The target is a 4Fe-4S dicluster domain-containing protein from Candidatus Bathyarchaeota.

Target sequence: MRKFIAADPDRCTGCRICEMVCSAVKEGEFNARLSRIRTTWVTPYLVTSLACRLCEDPSCVRSCPQGALSVDEEKGVILVDEERCVGCGLCVKACEFNAITLHPGRKVVIVCDLCGGEPKCVEFCPKGALDLRTAEEIAQRNETFRKLLP

Starting minibinder sequence: QRKERMKRSMKKFLKLLKKQYKKIKKSKKSKEEQLEEILELFKKFYELFEDREDFEEFLRIIERVKNFENLFEIMEEYLNQ

Predicted starting complex, target first:
Amino acid sequence: MRKFIAADPDRCTGCRICEMVCSAVKEGEFNARLSRIRTTWVTPYLVTSLACRLCEDPSCVRSCPQGALSVDEEKGVILVDEERCVGCGLCVKACEFNAITLHPGRKVVIVCDLCGGEPKCVEFCPKGALDLRTAEEIAQRNETFRKLLP
Amino acid sequence: QRKERMKRSMKKFLKLLKKQYKKIKKSKKSKEEQLEEILELFKKFYELFEDREDFEEFLRIIERVKNFENLFEIMEEYLNQ
């Protein structure tokens, strides 16, 4: 079962440290636009952080006309072939979680790769709000979350 | 009032950063290890903020910093405003 980075909304404070960690580790720059994880305010009172959810049948892979996106089954991540990617953004539009985005300075897309299995955003979250979870575990959390929404 | 609170927090962070950077230089740690030491410092510094908005402003100030020497420069520029 594929695992991906998930936030516990009961612990996440919206501090955005995960975005700074990710951008610094992946790009050498503190820059939210370079982050593969994004802090999102669902309501004024509810915040979470989202990265690629490693969908069973990823729309981003299917939507790419250049064949630049694929699933690495061994590592359990989405791969971007930067030589093939032209930055067209079709995968960005296809992703229902907004977890894949355009690089602000290059004609490629960027997406979480779990830092090779040791995700730094998890390590440096000051509230312990992030960890690796399966879709089943998230579905249980979403059921609880749905009950709390007005 | 918020501006003065923010300046006090930035001074506190700058002191911690200078202390940590001296340790890093003495130890001759790799660039990756240096980055992780600074990230751990952000984690600790976040716990010292009373107001999330102040921490978000701190992040905006340091946005686009590409190396840690520039971090000192950016923070000093902010404090001199």

All structures and outcomes described here are computed predictions of the binding interface, not measurements.

## Mutant 1: L39E/E40R/Y46W

The triple replacement L39E/E40R/Y46W, in the binder's second helix, is computed to be strongly unfavorable, so the starting design remains the template. In that template, binder Leu39 rests against target Val21 and Phe124, and binder Glu40 also touches Phe124. Binder Tyr46 hydrogen-bonds to target Thr13 and lies against Cys15, Ile17 and Pro126.

The mutant cannot be placed reliably on the target. Putting a charge in Leu39's hydrophobic site is a plausible cause, though any of the three changes could contribute.

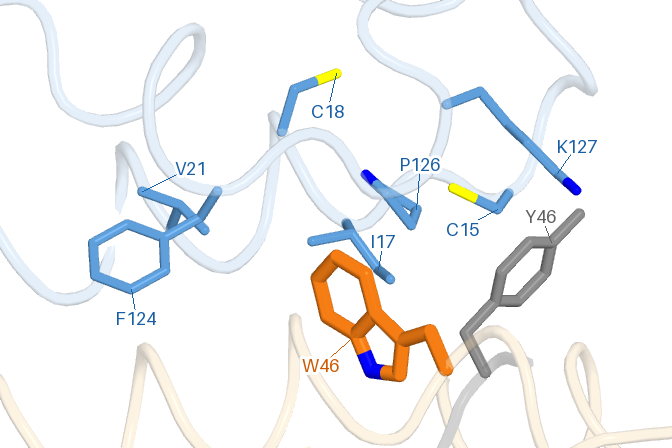
Y46W overlaid on the template's pose, with the old side chain gray, the new one orange and target residues blue, including Cys15, Ile17 and Pro126. Dashes in these pictures mark polar contacts in a single prediction; some don't hold up in repeat predictions, and the text doesn't count them.

## Mutant 2: E40R

With E40R alone, the modelled interface deteriorates sharply. The new arginine still touches target Phe124 and forms a salt bridge with target Glu123. Elsewhere, binder Tyr46 reaches target Lys127, while binder Lys66 leaves target Glu29. These contacts do not explain so large a decline, and they show that a new salt bridge is no guarantee of progress.

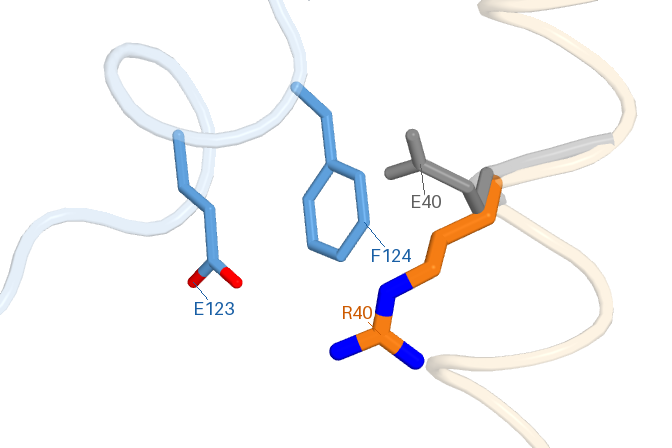
E40R beside target Glu123 and Phe124.

## Mutant 3: F55G

F55G, in the binder's third helix, is computed to be highly unfavorable. Binder Phe55 covers target Cys15 and Ile17, whereas glycine holds no lasting contact. The binder shifts, picking up some hydrophobic contacts but losing others, along with the backbone hydrogen bond from its Val65 to target Phe30. The ring probably helps seat the binder, and glycine may also loosen the helix.

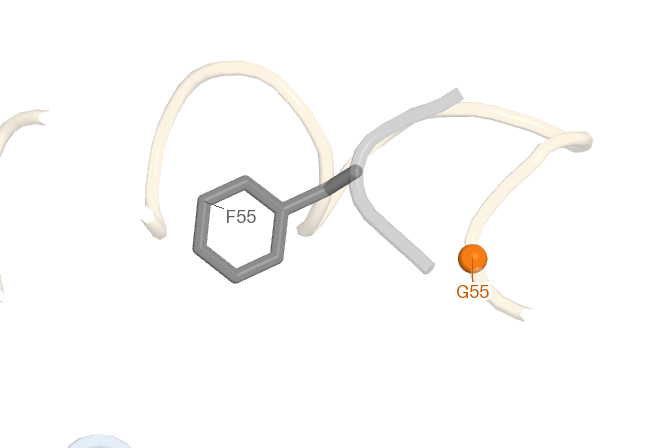
F55G, with the old binder overlaid on the new pose and no target residue near enough to draw.

## Mutant 4: R64Y

The modelled interface deteriorates greatly with R64Y, in the loop after the third helix. Binder Arg64 makes a backbone hydrogen bond with target Phe30, but its positive charge lies near that of target Arg33. Tyrosine keeps the bond, removes the charge and touches target Asn31. However, the binder's neighboring Val65 no longer packs against Phe30, suggesting that the bulky ring disturbs the loop's fit.

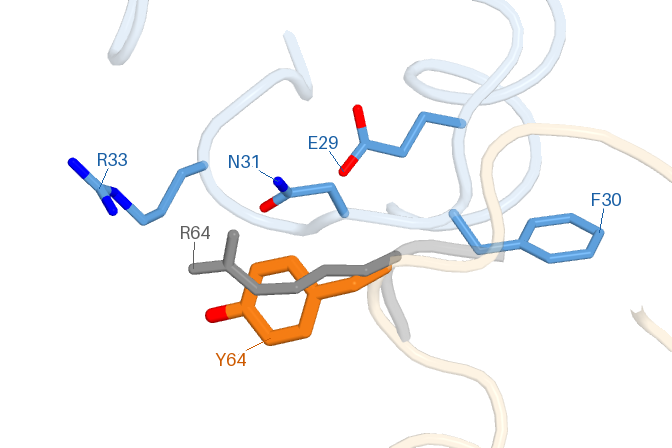
R64Y with target Glu29, Phe30, Asn31 and Arg33.

## Mutant 5: F55L

F55L is computed to be very unfavorable, and the mutant has no dependable binding orientation. Leucine is hydrophobic and suits a helix, yet it apparently cannot stand in for phenylalanine against target Cys15 and Ile17. Together with the glycine result, this suggests that the site needs the ring's size or flat face.

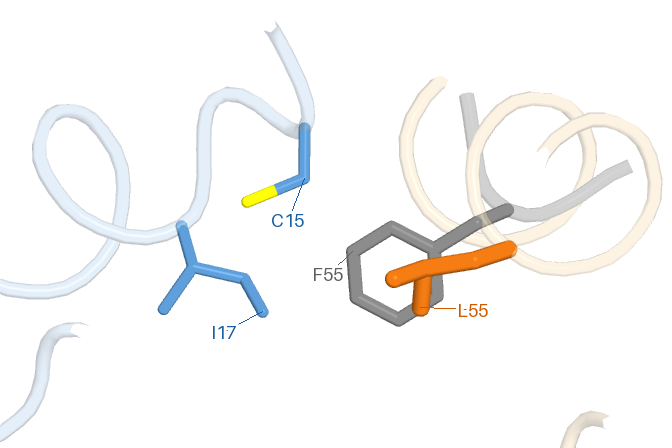
F55L next to target Cys15 and Ile17.

## Mutant 6: E36W/E40T/K43M

When E36W/E40T/K43M is introduced, the modelled interface deteriorates severely. All three original binder residues touch target Phe124, with Glu36 also forming a salt bridge to target Lys120 and Lys43 reaching target Pro126. The mutant strips three charges from this helix and adds threonine, a relatively poor helix former. Its placement is too uncertain to show which change matters.

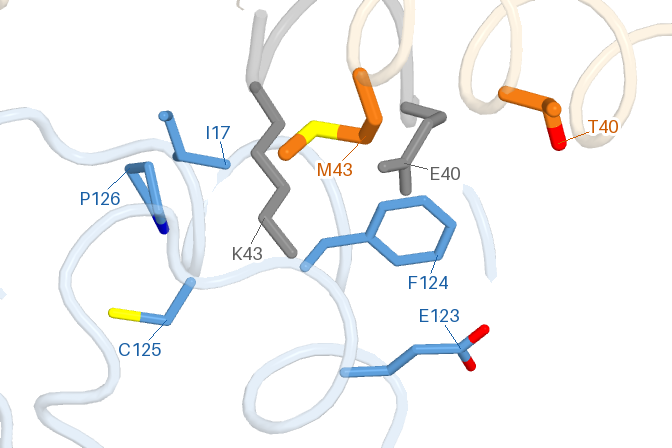
K43M and E40T near target Glu123, Phe124 and Pro126.

## Mutant 7: E36K/F42M/L59F

The combination E36K/F42M/L59F is computed to be strongly unfavorable, with no trustworthy model of the complex. In the template, binder Glu36 pairs with target Lys120, binder Phe42 meets target Phe30, and binder Leu59 lies against target Arg16 and Met20. Charge reversal, loss of an aromatic contact and crowding are all possible causes, but they cannot be separated here.

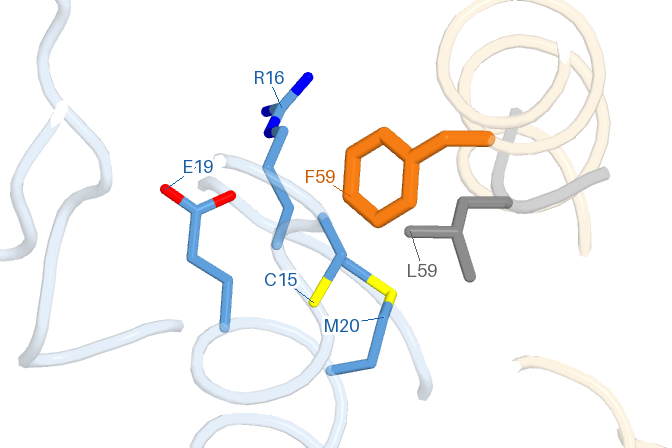
L59F among target Cys15, Arg16, Glu19 and Met20.

## Mutant 8: F42D

F42D makes the modelled interface deteriorate drastically. Binder Phe42 provides an aromatic partner for target Phe30, and with aspartate there the binder finds no convincing position. A short, charged side chain is costly to remove from water and offers little hydrophobic surface, which probably makes it a poor match for this patch.

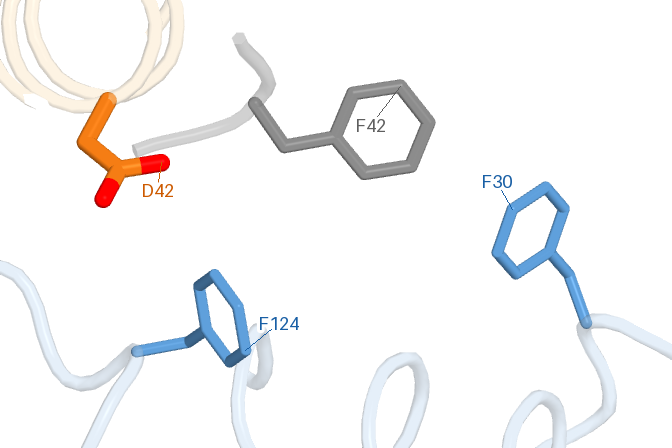
F42D overlaid on the template's pose, with target Phe30 and Phe124.

## Mutant 9: L39I/F42I/I62T

L39I/F42I/I62T is computed to be highly unfavorable, and its contacts cannot be read with confidence. Binder Phe42 and Ile62 originally both touch target Phe30, while binder Leu39 meets target Val21 and Phe124. Each replacement shrinks or reshapes a hydrophobic side chain, so together they may spoil a closely fitted surface.

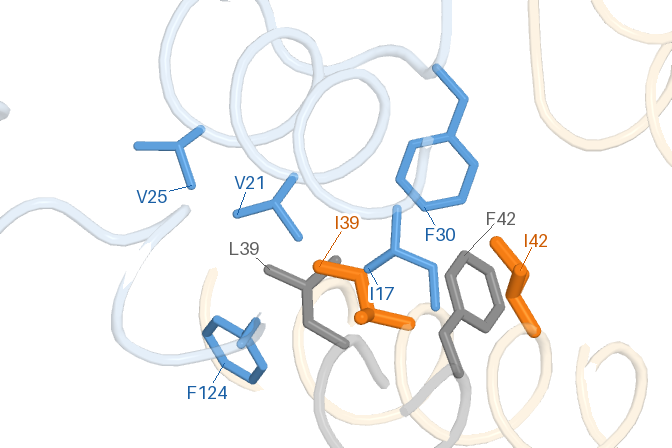
L39I and F42I with target Val21, Val25, Phe30 and Phe124.

## Mutant 10: R64G

With R64G, the modelled interface improves, and this mutant becomes the template. Glycine keeps the backbone hydrogen bond to target Phe30 and removes the positive charge near target Arg33. Binder Phe42 also gains contact with target Met20.

Tyrosine removes the same charge and fares badly, so relief of repulsion cannot be the whole story. Glycine's small size and flexibility may let the loop shed the charge while keeping binder Val65 against the target.

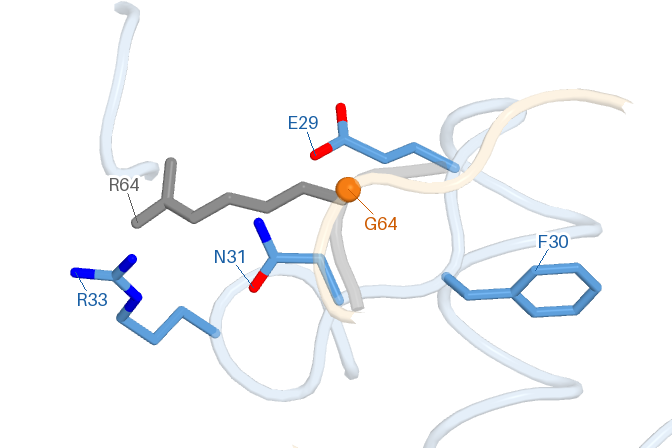
R64G with target Glu29, Phe30, Asn31 and Arg33.

## Mutant 11: K31Q

K31Q is computed to be essentially neutral and is not carried forward. Binder Lys31, in the second helix, only grazes target Gly28, while glutamine hydrogen-bonds to that residue's backbone. A bond at the rim of an interface competes with water, which may be why it adds so little.

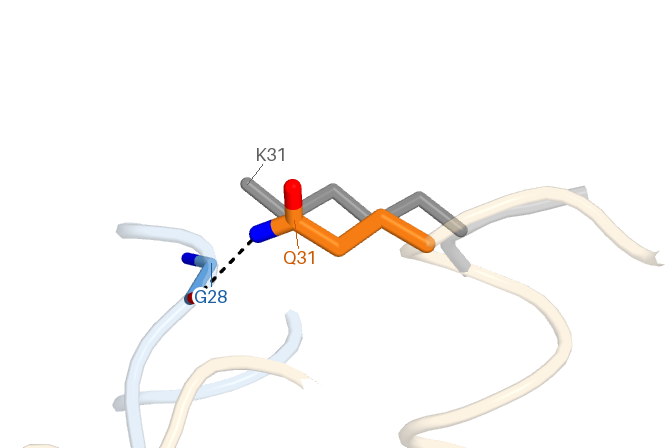
K31Q beside target Gly28.

## Mutant 12: E63D

The modelled interface deteriorates with the loop replacement E63D. In the current template, binder Glu63 touches target Asn31 and forms a salt bridge with target Arg33. The shorter aspartate keeps the bridge but loses Asn31, and among other small shifts, binder Phe42 parts from target Met20. Reach appears to matter here, since the charge is unchanged.

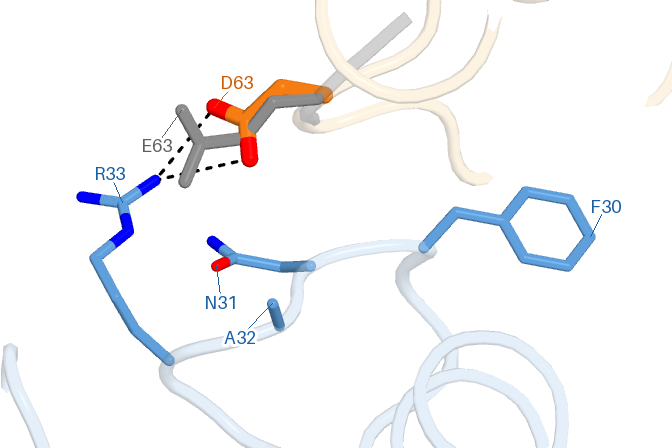
E63D alongside target Phe30, Asn31, Ala32 and Arg33.

## Mutant 13: L39M

L39M is computed to be favorable and joins R64G in the template. Before the replacement, binder Leu39 touches target Met20, Val21, Phe30 and Phe124. Methionine trades Met20 for Val25 and keeps the rest, while binder Glu63 gains a hydrogen bond to the backbone of target Ala32. The longer, unbranched side chain probably adapts better to this hydrophobic site.

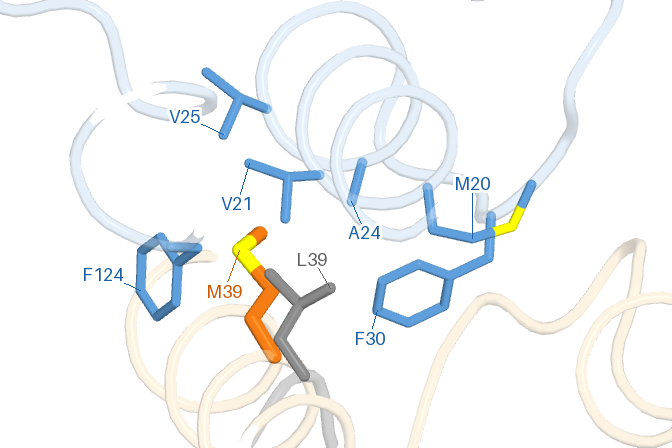
L39M among target Met20, Val21, Val25, Phe30 and Phe124.

## Mutant 14: E36Y

E36Y leaves the modelled interface about as good as before, so the template keeps its glutamate. Tyrosine gives up the salt bridge with target Lys120, but hydrogen-bonds to target Glu123 and leans on target Phe124. The gains and the loss seem to cancel.

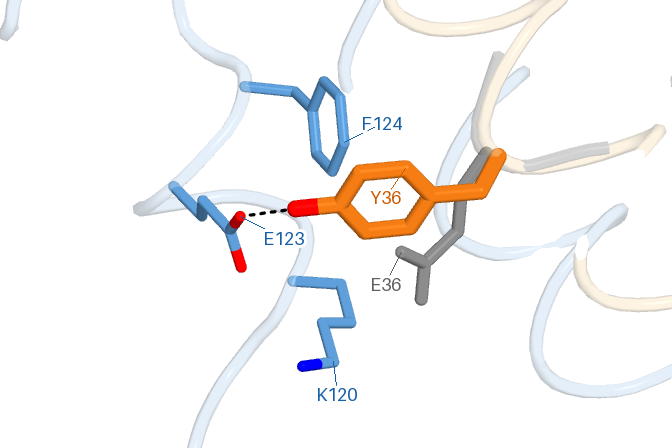
E36Y with target Lys120, Glu123 and Phe124.

## Mutant 15: I38R

I38R is computed to be strongly unfavorable. Binder Ile38, in the second helix, is one of the hydrophobic residues around target Phe30, and the arginine mutant cannot be docked with any certainty. As with F42D, the likely problem is a charge in a nonpolar cluster, this time a positive one.

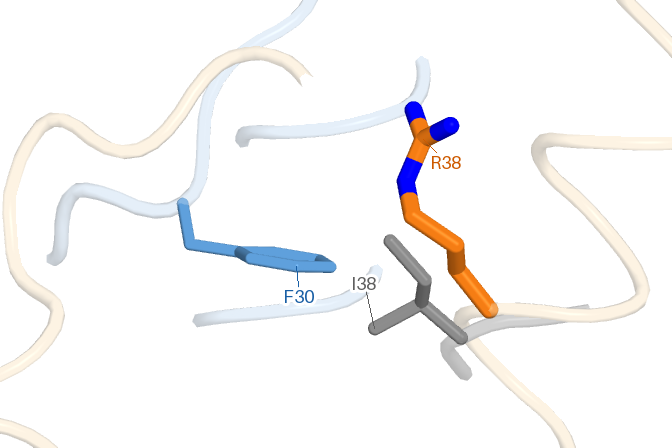
I38R next to target Phe30.

## Mutant 16: E40R/E56N/R60D

With E40R/E56N/R60D, the modelled interface improves, and all three replacements are kept. In the third helix, binder Glu56 only brushes target Gly14, whereas Asn56 hydrogen-bonds to the Gly14 backbone and both packs against and hydrogen-bonds to target Arg16. Binder Arg60 has no consistent partner, but Asp60 forms a salt bridge with that same Arg16.

Binder Arg40 keeps the contact with target Phe124. Among other changes, binder Lys43 gains a hydrogen bond to the backbone of target Glu123, while binder Tyr46 and Glu63 lose theirs to target Thr13 and Ala32. E40R alone is very unfavorable in the starting design, so the contacts around Arg16 are a plausible source of the gain, but no mutant isolates them.

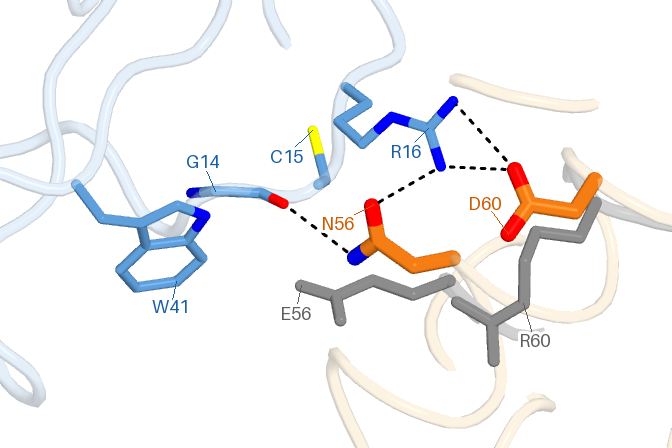
E56N and R60D with target Gly14, Cys15, Arg16 and Trp41.

## What this target wants

The best design is mutant 16, which carries L39M/E40R/E56N/R60D/R64G. Its modelled interface is greatly improved over the start and is predicted with confidence.

Final sequence: QRKERMKRSMKKFLKLLKKQYKKIKKSKKSKEEQLEEIMRLFKKFYELFEDREDFNEFLDIIEGVKNFENLFEIMEEYLNQ

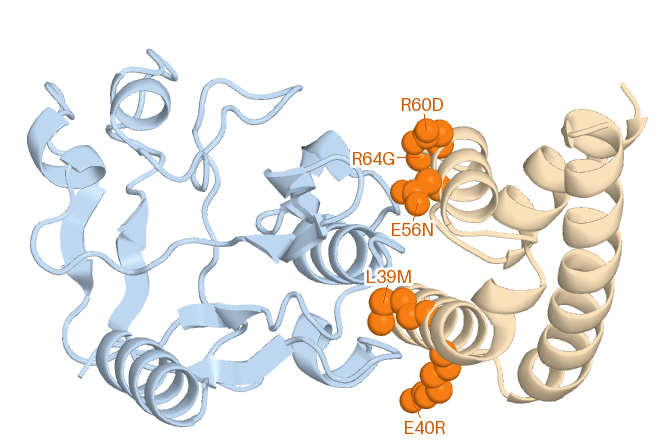
The final complex, with the target pale blue, the binder pale orange and side chains that differ from the start as orange spheres.

The predictions favor a closely fitted hydrophobic center. Binder Ile38, Met39, Phe42 and Val65 gather around target Phe30, with methionine preferred to leucine at 39, where it also reaches target Val21, Val25 and Phe124. Binder Tyr46 and Phe55 cover target Cys15 and Ile17, and neither glycine nor leucine can replace the ring at 55.

Around this center, the predictions favor a binder loop whose backbone bonds to target Phe30, with glycine at 64 and glutamate over aspartate at 63. Binder Asn56 and Asp60 offer polar and acidic partners to target Arg16, although they are supported only as part of a combination. Binder positions 31 and 36 each tolerate an alternative without gain. The models argue against charges at binder positions 38 and 42, a smaller side chain at 55 and a bulky ring at 64.